Changing a nanobody against a wheat NB-ARC domain-containing protein

The target was an NB-ARC domain-containing protein from Triticum, possibly a single domain of it: MGLLFVPICNHLSSSLTLLGFSGNQEMERFTKEQEDALHLLVYLQKLKFIDFSKLQSFPAGLQKLTNLKELSVYSCPVVRSLPEDGLPKSLQELNVKYCGNSELKQQCEGLVGIIPNIRL

The starting nanobody, numbered sequentially along its chain, was: QVQLQESGGGLVQPGGSLRLSCAASGFTSSRPVMGWFRQAPGKEREFVAASNSYDGSTNYADSVKGRFTISTDNAKNTVYLQMNSLNSGDTAVYYCAADNVMFGDVSYPELYDYWGQGTQVTVSS

Folding the sequences together gives this model.
Amino acid sequence: MGLLFVPICNHLSSSLTLLGFSGNQEMERFTKEQEDALHLLVYLQKLKFIDFSKLQSFPAGLQKLTNLKELSVYSCPVVRSLPEDGLPKSLQELNVKYCGNSELKQQCEGLVGIIPNIRL
Amino acid sequence: QVQLQESGGGLVQPGGSLRLSCAASGFTSSRPVMGWFRQAPGKEREFVAASNSYDGSTNYADSVKGRFTISTDNAKNTVYLQMNSLNSGDTAVYYCAADNVMFGDVSYPELYDYWGQGTQVTVSS
């Protein structure tokens, strides 16, 4: 995911509307380089993280993805909280299914009425 | 307006072969991830194979390795699934699926937003 991620984001930043990551059993955090690369995807509408068994947090700066409509974090059992920097105002759907702790669920419940569709 | 259209399904004898095609339109990326899933009656949808045109990688379910081959025609935005040595366990509706870019394990159906209508493959007993 390292250096190849950055060149791909530069190349596709004007066209990429959906990006998914899946099946990572080692990654605990996004690096700053990865976060900076993600922020290049200004047209991104959907972002998915699936089956990250050790991932502890969302990438920073998600509020910068001003076209993002859907954020899905599926089967990521050790993500404990929503991003400190907040979520983008454009967000229409938040899916945190099978993500395993009550603190994250409580935070998502606090967004009912703000984000139209929340799936826990 | 992404659209996926499968073709090539049908009835075949055990040990026989079929070639499925899936044509994609409406992608803004020149290098989509495309794959095949299948679903038999009463069973969950199962990963079969995927090709990531961006890095050239291919992935296969263990149950089809050595028998099925995924390939692409990038000029036509088309993915193919060559299915050889078919047996009754391969009977299913085969679905084409696609997405713009993915990193990691491409076998999860939740990764794919775009799906075809499916094509029936039946291996006669």

All structures and binding effects here are computed rather than measured, and may be mistaken.

Trial 1. Y108F/D113E altered the nanobody's CDR3 loop. Y108 lay against target S22, G23, I50 and D51 and hydrogen-bonded to D51, while D113 touched target L18 and formed salt bridges with K46 and K48. The pair scored below the start, which remained the working design. No reliable binding pose emerged, so the lost hydroxyl, the longer acid or both could have been responsible.

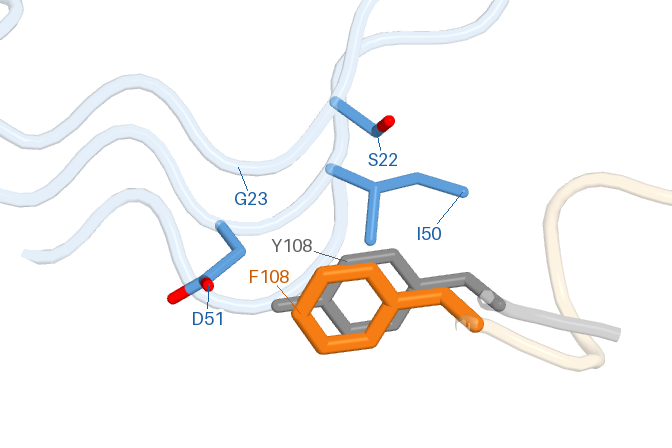
Y108F beside target S22, G23, I50 and D51, with the old side chain gray, the new one orange and the target's residues blue. Dashes in these pictures mark polar contacts in a single prediction; the discussion ignores those that don't recur across predictions.

Trial 2. E110L replaced a CDR3 glutamate that rested on target Y74 and hydrogen-bonded through its backbone to target K48. The calculation disfavored the change. The variant could not be placed with confidence, but a polar side chain may suit the surroundings of a lysine and a tyrosine hydroxyl better than leucine does.

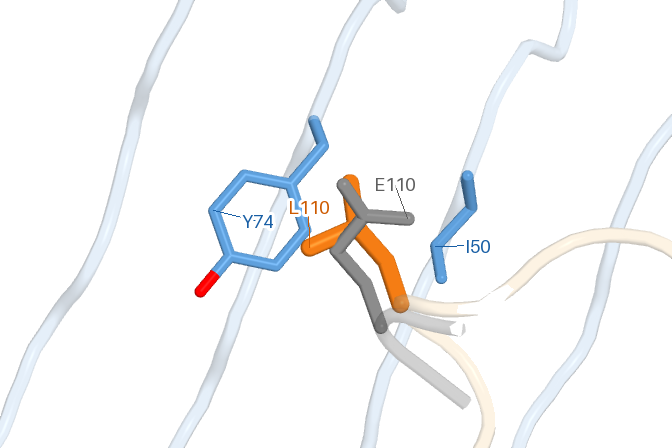
E110L with target I50 and Y74.

Trial 3. Y108S/L111Y changed the tyrosine bonded to target D51 along with CDR3's L111, which touched target G20, S22 and I50 and made a backbone hydrogen bond to K48. This was expected to reduce affinity sharply, and the pose was uncertain. Serine may have left a gap, tyrosine may have crowded the target strand, or both.

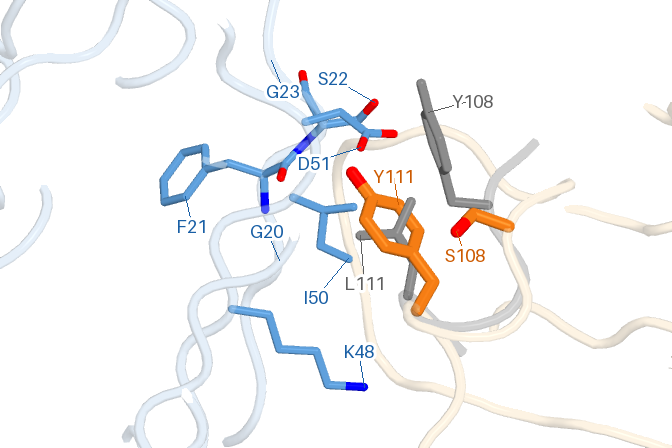
Y108S/L111Y near target G20, S22, K48, I50 and D51.

Trial 4. D99W/N100M came earlier in CDR3, where D99 touched target L18 and N100 hydrogen-bonded to target T17. The pair scored above the start and became the working design. W99 reached target L18, L19, K46 and K48, and M100 lay against L18. Binder V101 gained a backbone hydrogen bond with target G20, and binder E110 bonded to target Y74, although binder D113 left L18 and sat near the target's like-charged E70. Covering the leucines and lysine stems with nonpolar groups plausibly helped.

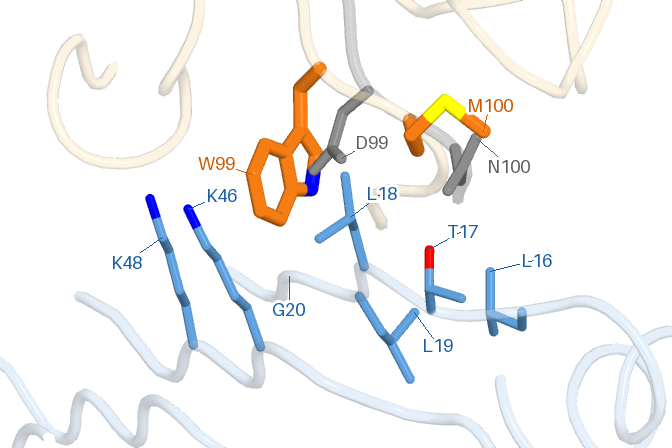
D99W/N100M with target L16 through G20, K46 and K48.

Trial 5. W99D/M100G exchanged the side chains covering target L18 and its neighbors for much smaller ones. The result scored about level with the working design, so W99 and M100 stayed. In a shifted pose, D99 formed a salt bridge with target K46, G100 made little contact, and binder V101 moved from target L16 and L19 toward G20, F21 and S22. Charge pairing and a flexible glycine apparently offered a comparable fit without the bulk.

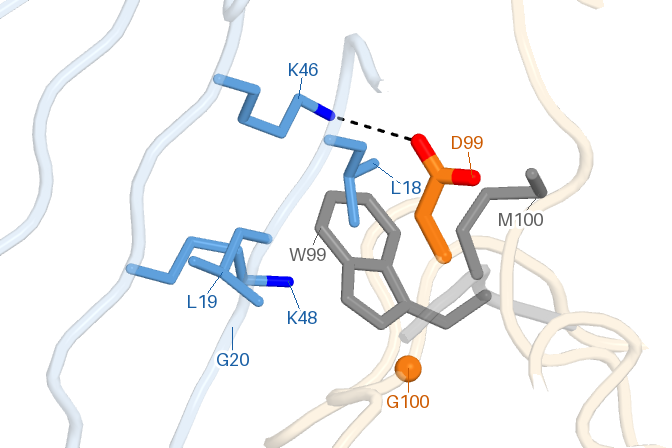
W99D/M100G with target L18, L19, G20, K46 and K48.

Trial 6. Y54W/F103E involved CDR2, where Y54 touched the target's helical I8 and L12, and CDR3, where F103 nestled among target L4, F5, I8, L19 and F21. The calculation favored the pair, and both changes were carried forward. W54 added contact with target L3. E103 hydrogen-bonded to the backbone of target M1, G2 and L3 while keeping its main-chain bonds with G20 and S22. A carboxylate suits exposed backbone NH groups and an indole offers more nonpolar surface, so either could have contributed.

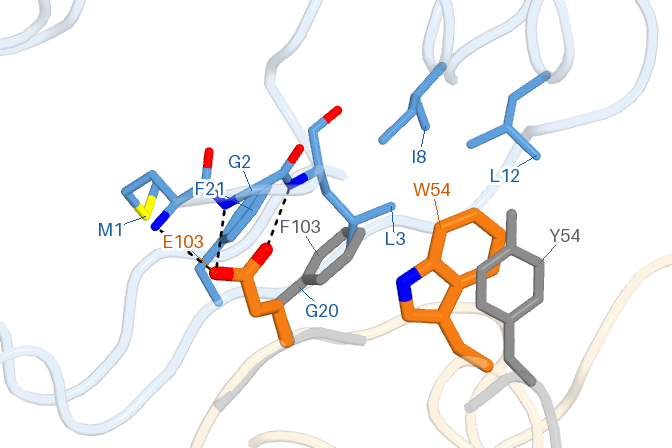
Y54W/F103E with target M1, G2, L3, I8, L12 and F21.

Trial 7. Y108L replaced the ring that lay on target S22, I50 and D51 and hydrogen-bonded to D51. It scored far below the working design and gave no dependable pose. Hydrophobicity alone seemed insufficient here, since leucine has neither tyrosine's flat face nor its hydroxyl.

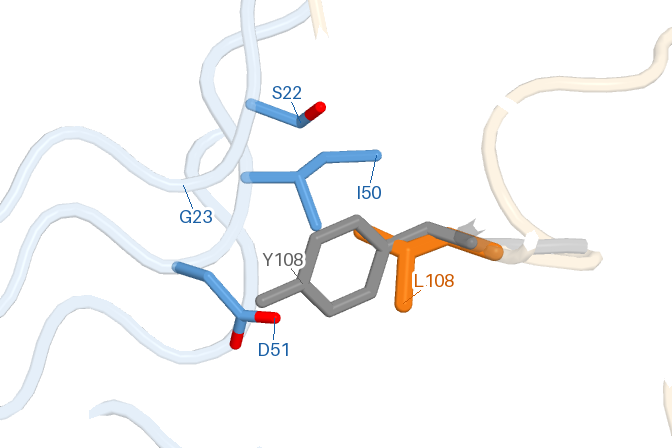
Y108L beside target S22, G23, I50 and D51.

Trial 8. V101Y enlarged a CDR3 valine that touched target L3, L16 and L19 and paired its backbone with L18 and G20. A large drop in affinity was predicted. Tyrosine retained only the L16 contact and the G20 bond, suggesting that it was too big to settle among the leucines while keeping the backbones aligned.

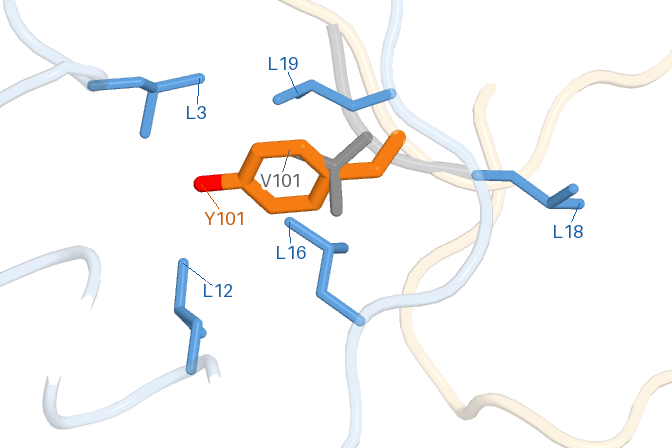
V101Y among target L3, L12, L16, L18 and L19.

Trial 9. E103D/Y108G shortened the acid bonded to target M1, G2 and L3 and removed the side chain facing target I50 and D51. The pair was strongly disfavored by the calculation. D103 still bonded to M1 and G2 but no longer to L3, and G108 had no consistent contact. Binder V101 also lost its backbone bond with target L18. Both the shorter reach and the missing ring were plausible costs.

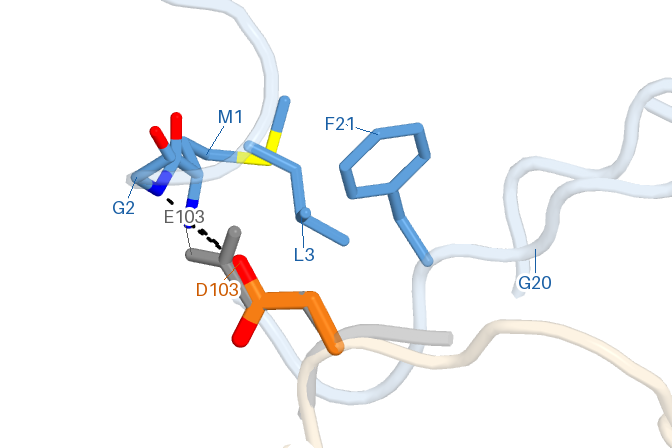
E103D with target M1, G2, L3, G20 and F21.

Trial 10. E103R/L111Y reversed the charge facing the target's first residues and enlarged the leucine resting on target G20. The variant scored far below the working design, with no trustworthy pose. Arginine's side chain cannot accept hydrogen bonds as glutamate's does, but L111Y had also been part of trial 3 and might have caused the drop by itself.

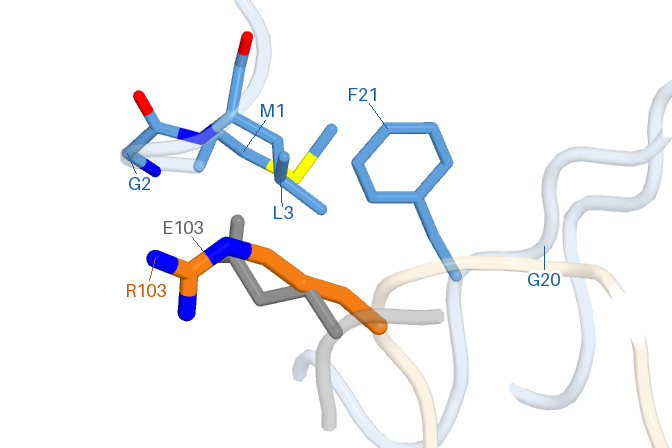
E103R, laid onto the earlier design's pose, with target M1, G2, L3, G20 and F21.

Trial 11. E103F/Y108F put phenylalanine in place of the residues that hydrogen-bonded to the target's opening backbone and to its D51. This was expected to reduce affinity greatly. F103 contacted target M1, L4, F5, I8, L19 and F21, and F108 still lay on S22, I50 and D51, but their side-chain hydrogen bonds were gone and binder W54 lost target L3. Nonpolar contact apparently could not compensate, though the two changes' shares were unknown.

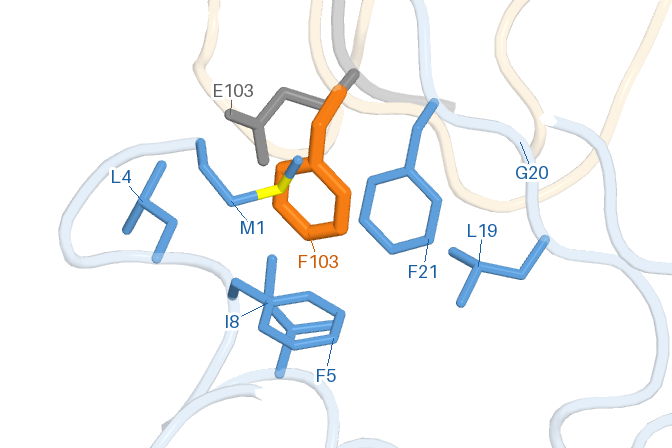
E103F among target M1, L4, F5, I8, L19 and F21.

Trial 12. L111F changed only the leucine that touched target G20 and made a backbone hydrogen bond to target K48. The calculation heavily disfavored it and found no convincing pose. Together with the L111Y trials, this suggested too little room for an aromatic ring over that strand.

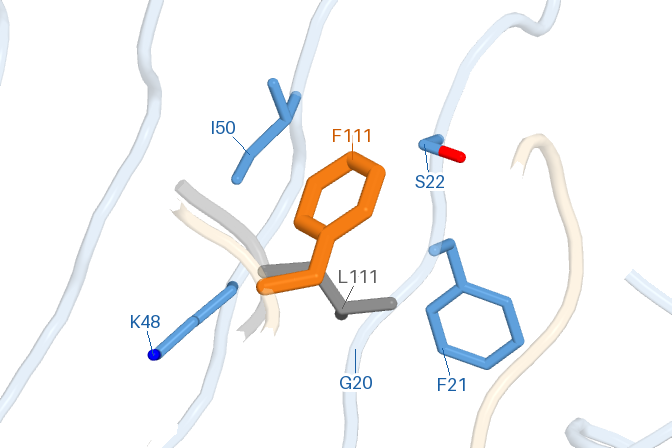
L111F near target G20, F21, S22, K48 and I50.

Trial 13. M102A trimmed a CDR3 methionine that leaned on target G20. The change was expected to enhance affinity greatly and joined the working design. Alanine only grazed G20 and no new contacts appeared, so the contacts did not explain the gain. One possibility is that a small side chain let the neighboring backbone lie against the target with less strain.

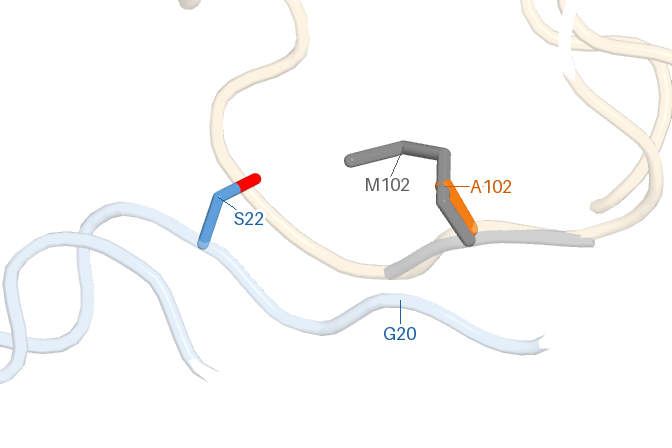
M102A with target G20 and S22.

Trial 14. W99M/D105E replaced the tryptophan spanning target L18, L19, K46 and K48 and a CDR3 aspartate whose backbone bonded to target S22. It scored below the working design. M99 kept the leucines but missed the lysines, while E105 kept the S22 bonds and added contact with G23. Losing the lysine contacts, along with binder V101's backbone bond to target L18, may have outweighed the contacts gained along the loop.

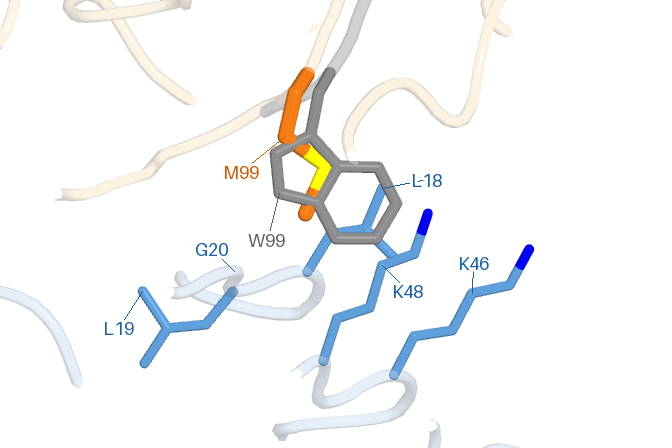
W99M with target L18, L19, G20, K46 and K48.

Trial 15. E110M/L111Q changed the glutamate hydrogen-bonded to target Y74 and the leucine touching target G20 and I50, both of which also bonded to K48 through their backbones. The pair fell far below the working design in the calculation, and its placement was unresolved. Methionine would be a poor partner for the Y74 hydroxyl, and polar glutamine may not have suited the leucine's site.

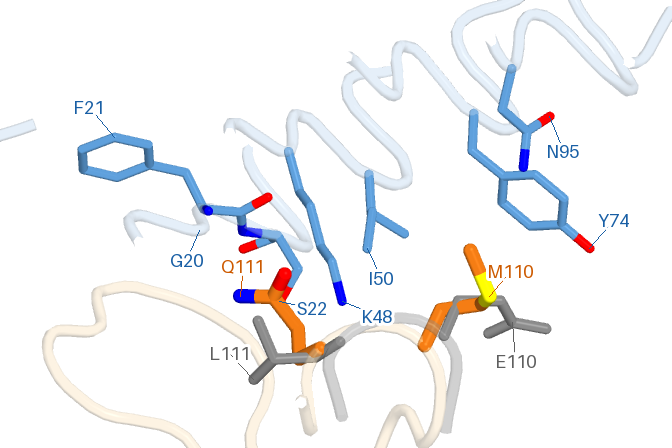
E110M/L111Q near target G20, S22, K48, I50 and Y74.

The best design overall came from trial 13, carried Y54W/D99W/N100M/M102A/F103E, and scored far above the start with a confidently predicted interface. Its sequence was: QVQLQESGGGLVQPGGSLRLSCAASGFTSSRPVMGWFRQAPGKEREFVAASNSWDGSTNYADSVKGRFTISTDNAKNTVYLQMNSLNSGDTAVYYCAAWMVAEGDVSYPELYDYWGQGTQVTVSS

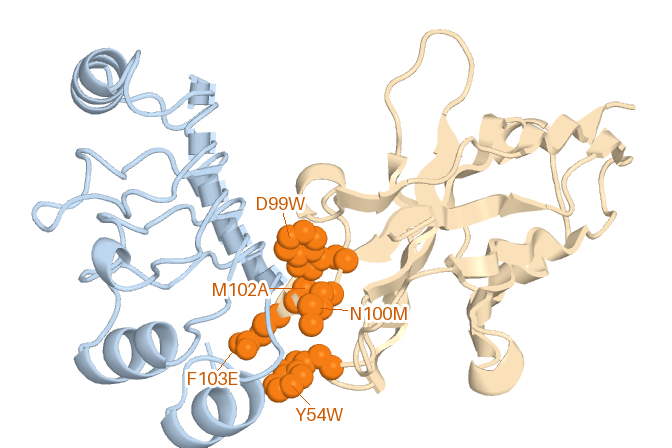
The whole final complex, with the target pale blue, the binder pale orange and the side chains that differ from the start as orange spheres.

The predictions favored a binder whose CDR3 ran along the target strand from L18 to S22, pairing backbone to backbone through binder positions 101, 103 and 105. Within that stretch they preferred a compact valine at 101 and a small alanine at 102. Glutamate at 103 reached the backbone of target M1 to L3, though it was only changed alongside other residues, and that chain end might differ in a longer protein.

Around this core, the favored binder had tyrosine at 108 for target I50 and D51, leucine at 111 over G20, glutamate at 110 beside Y74, and aspartate at 113 for K46 and K48. Binder W54 covered target L3, I8 and L12, while binder W99 and M100 covered the area around target L18, where an aspartate and glycine pair scored about as well. The clearest things to avoid, according to the single changes, were aromatic bulk at 101 or 111, a long methionine at 102, and leucine in place of the tyrosine at 108 or the glutamate at 110.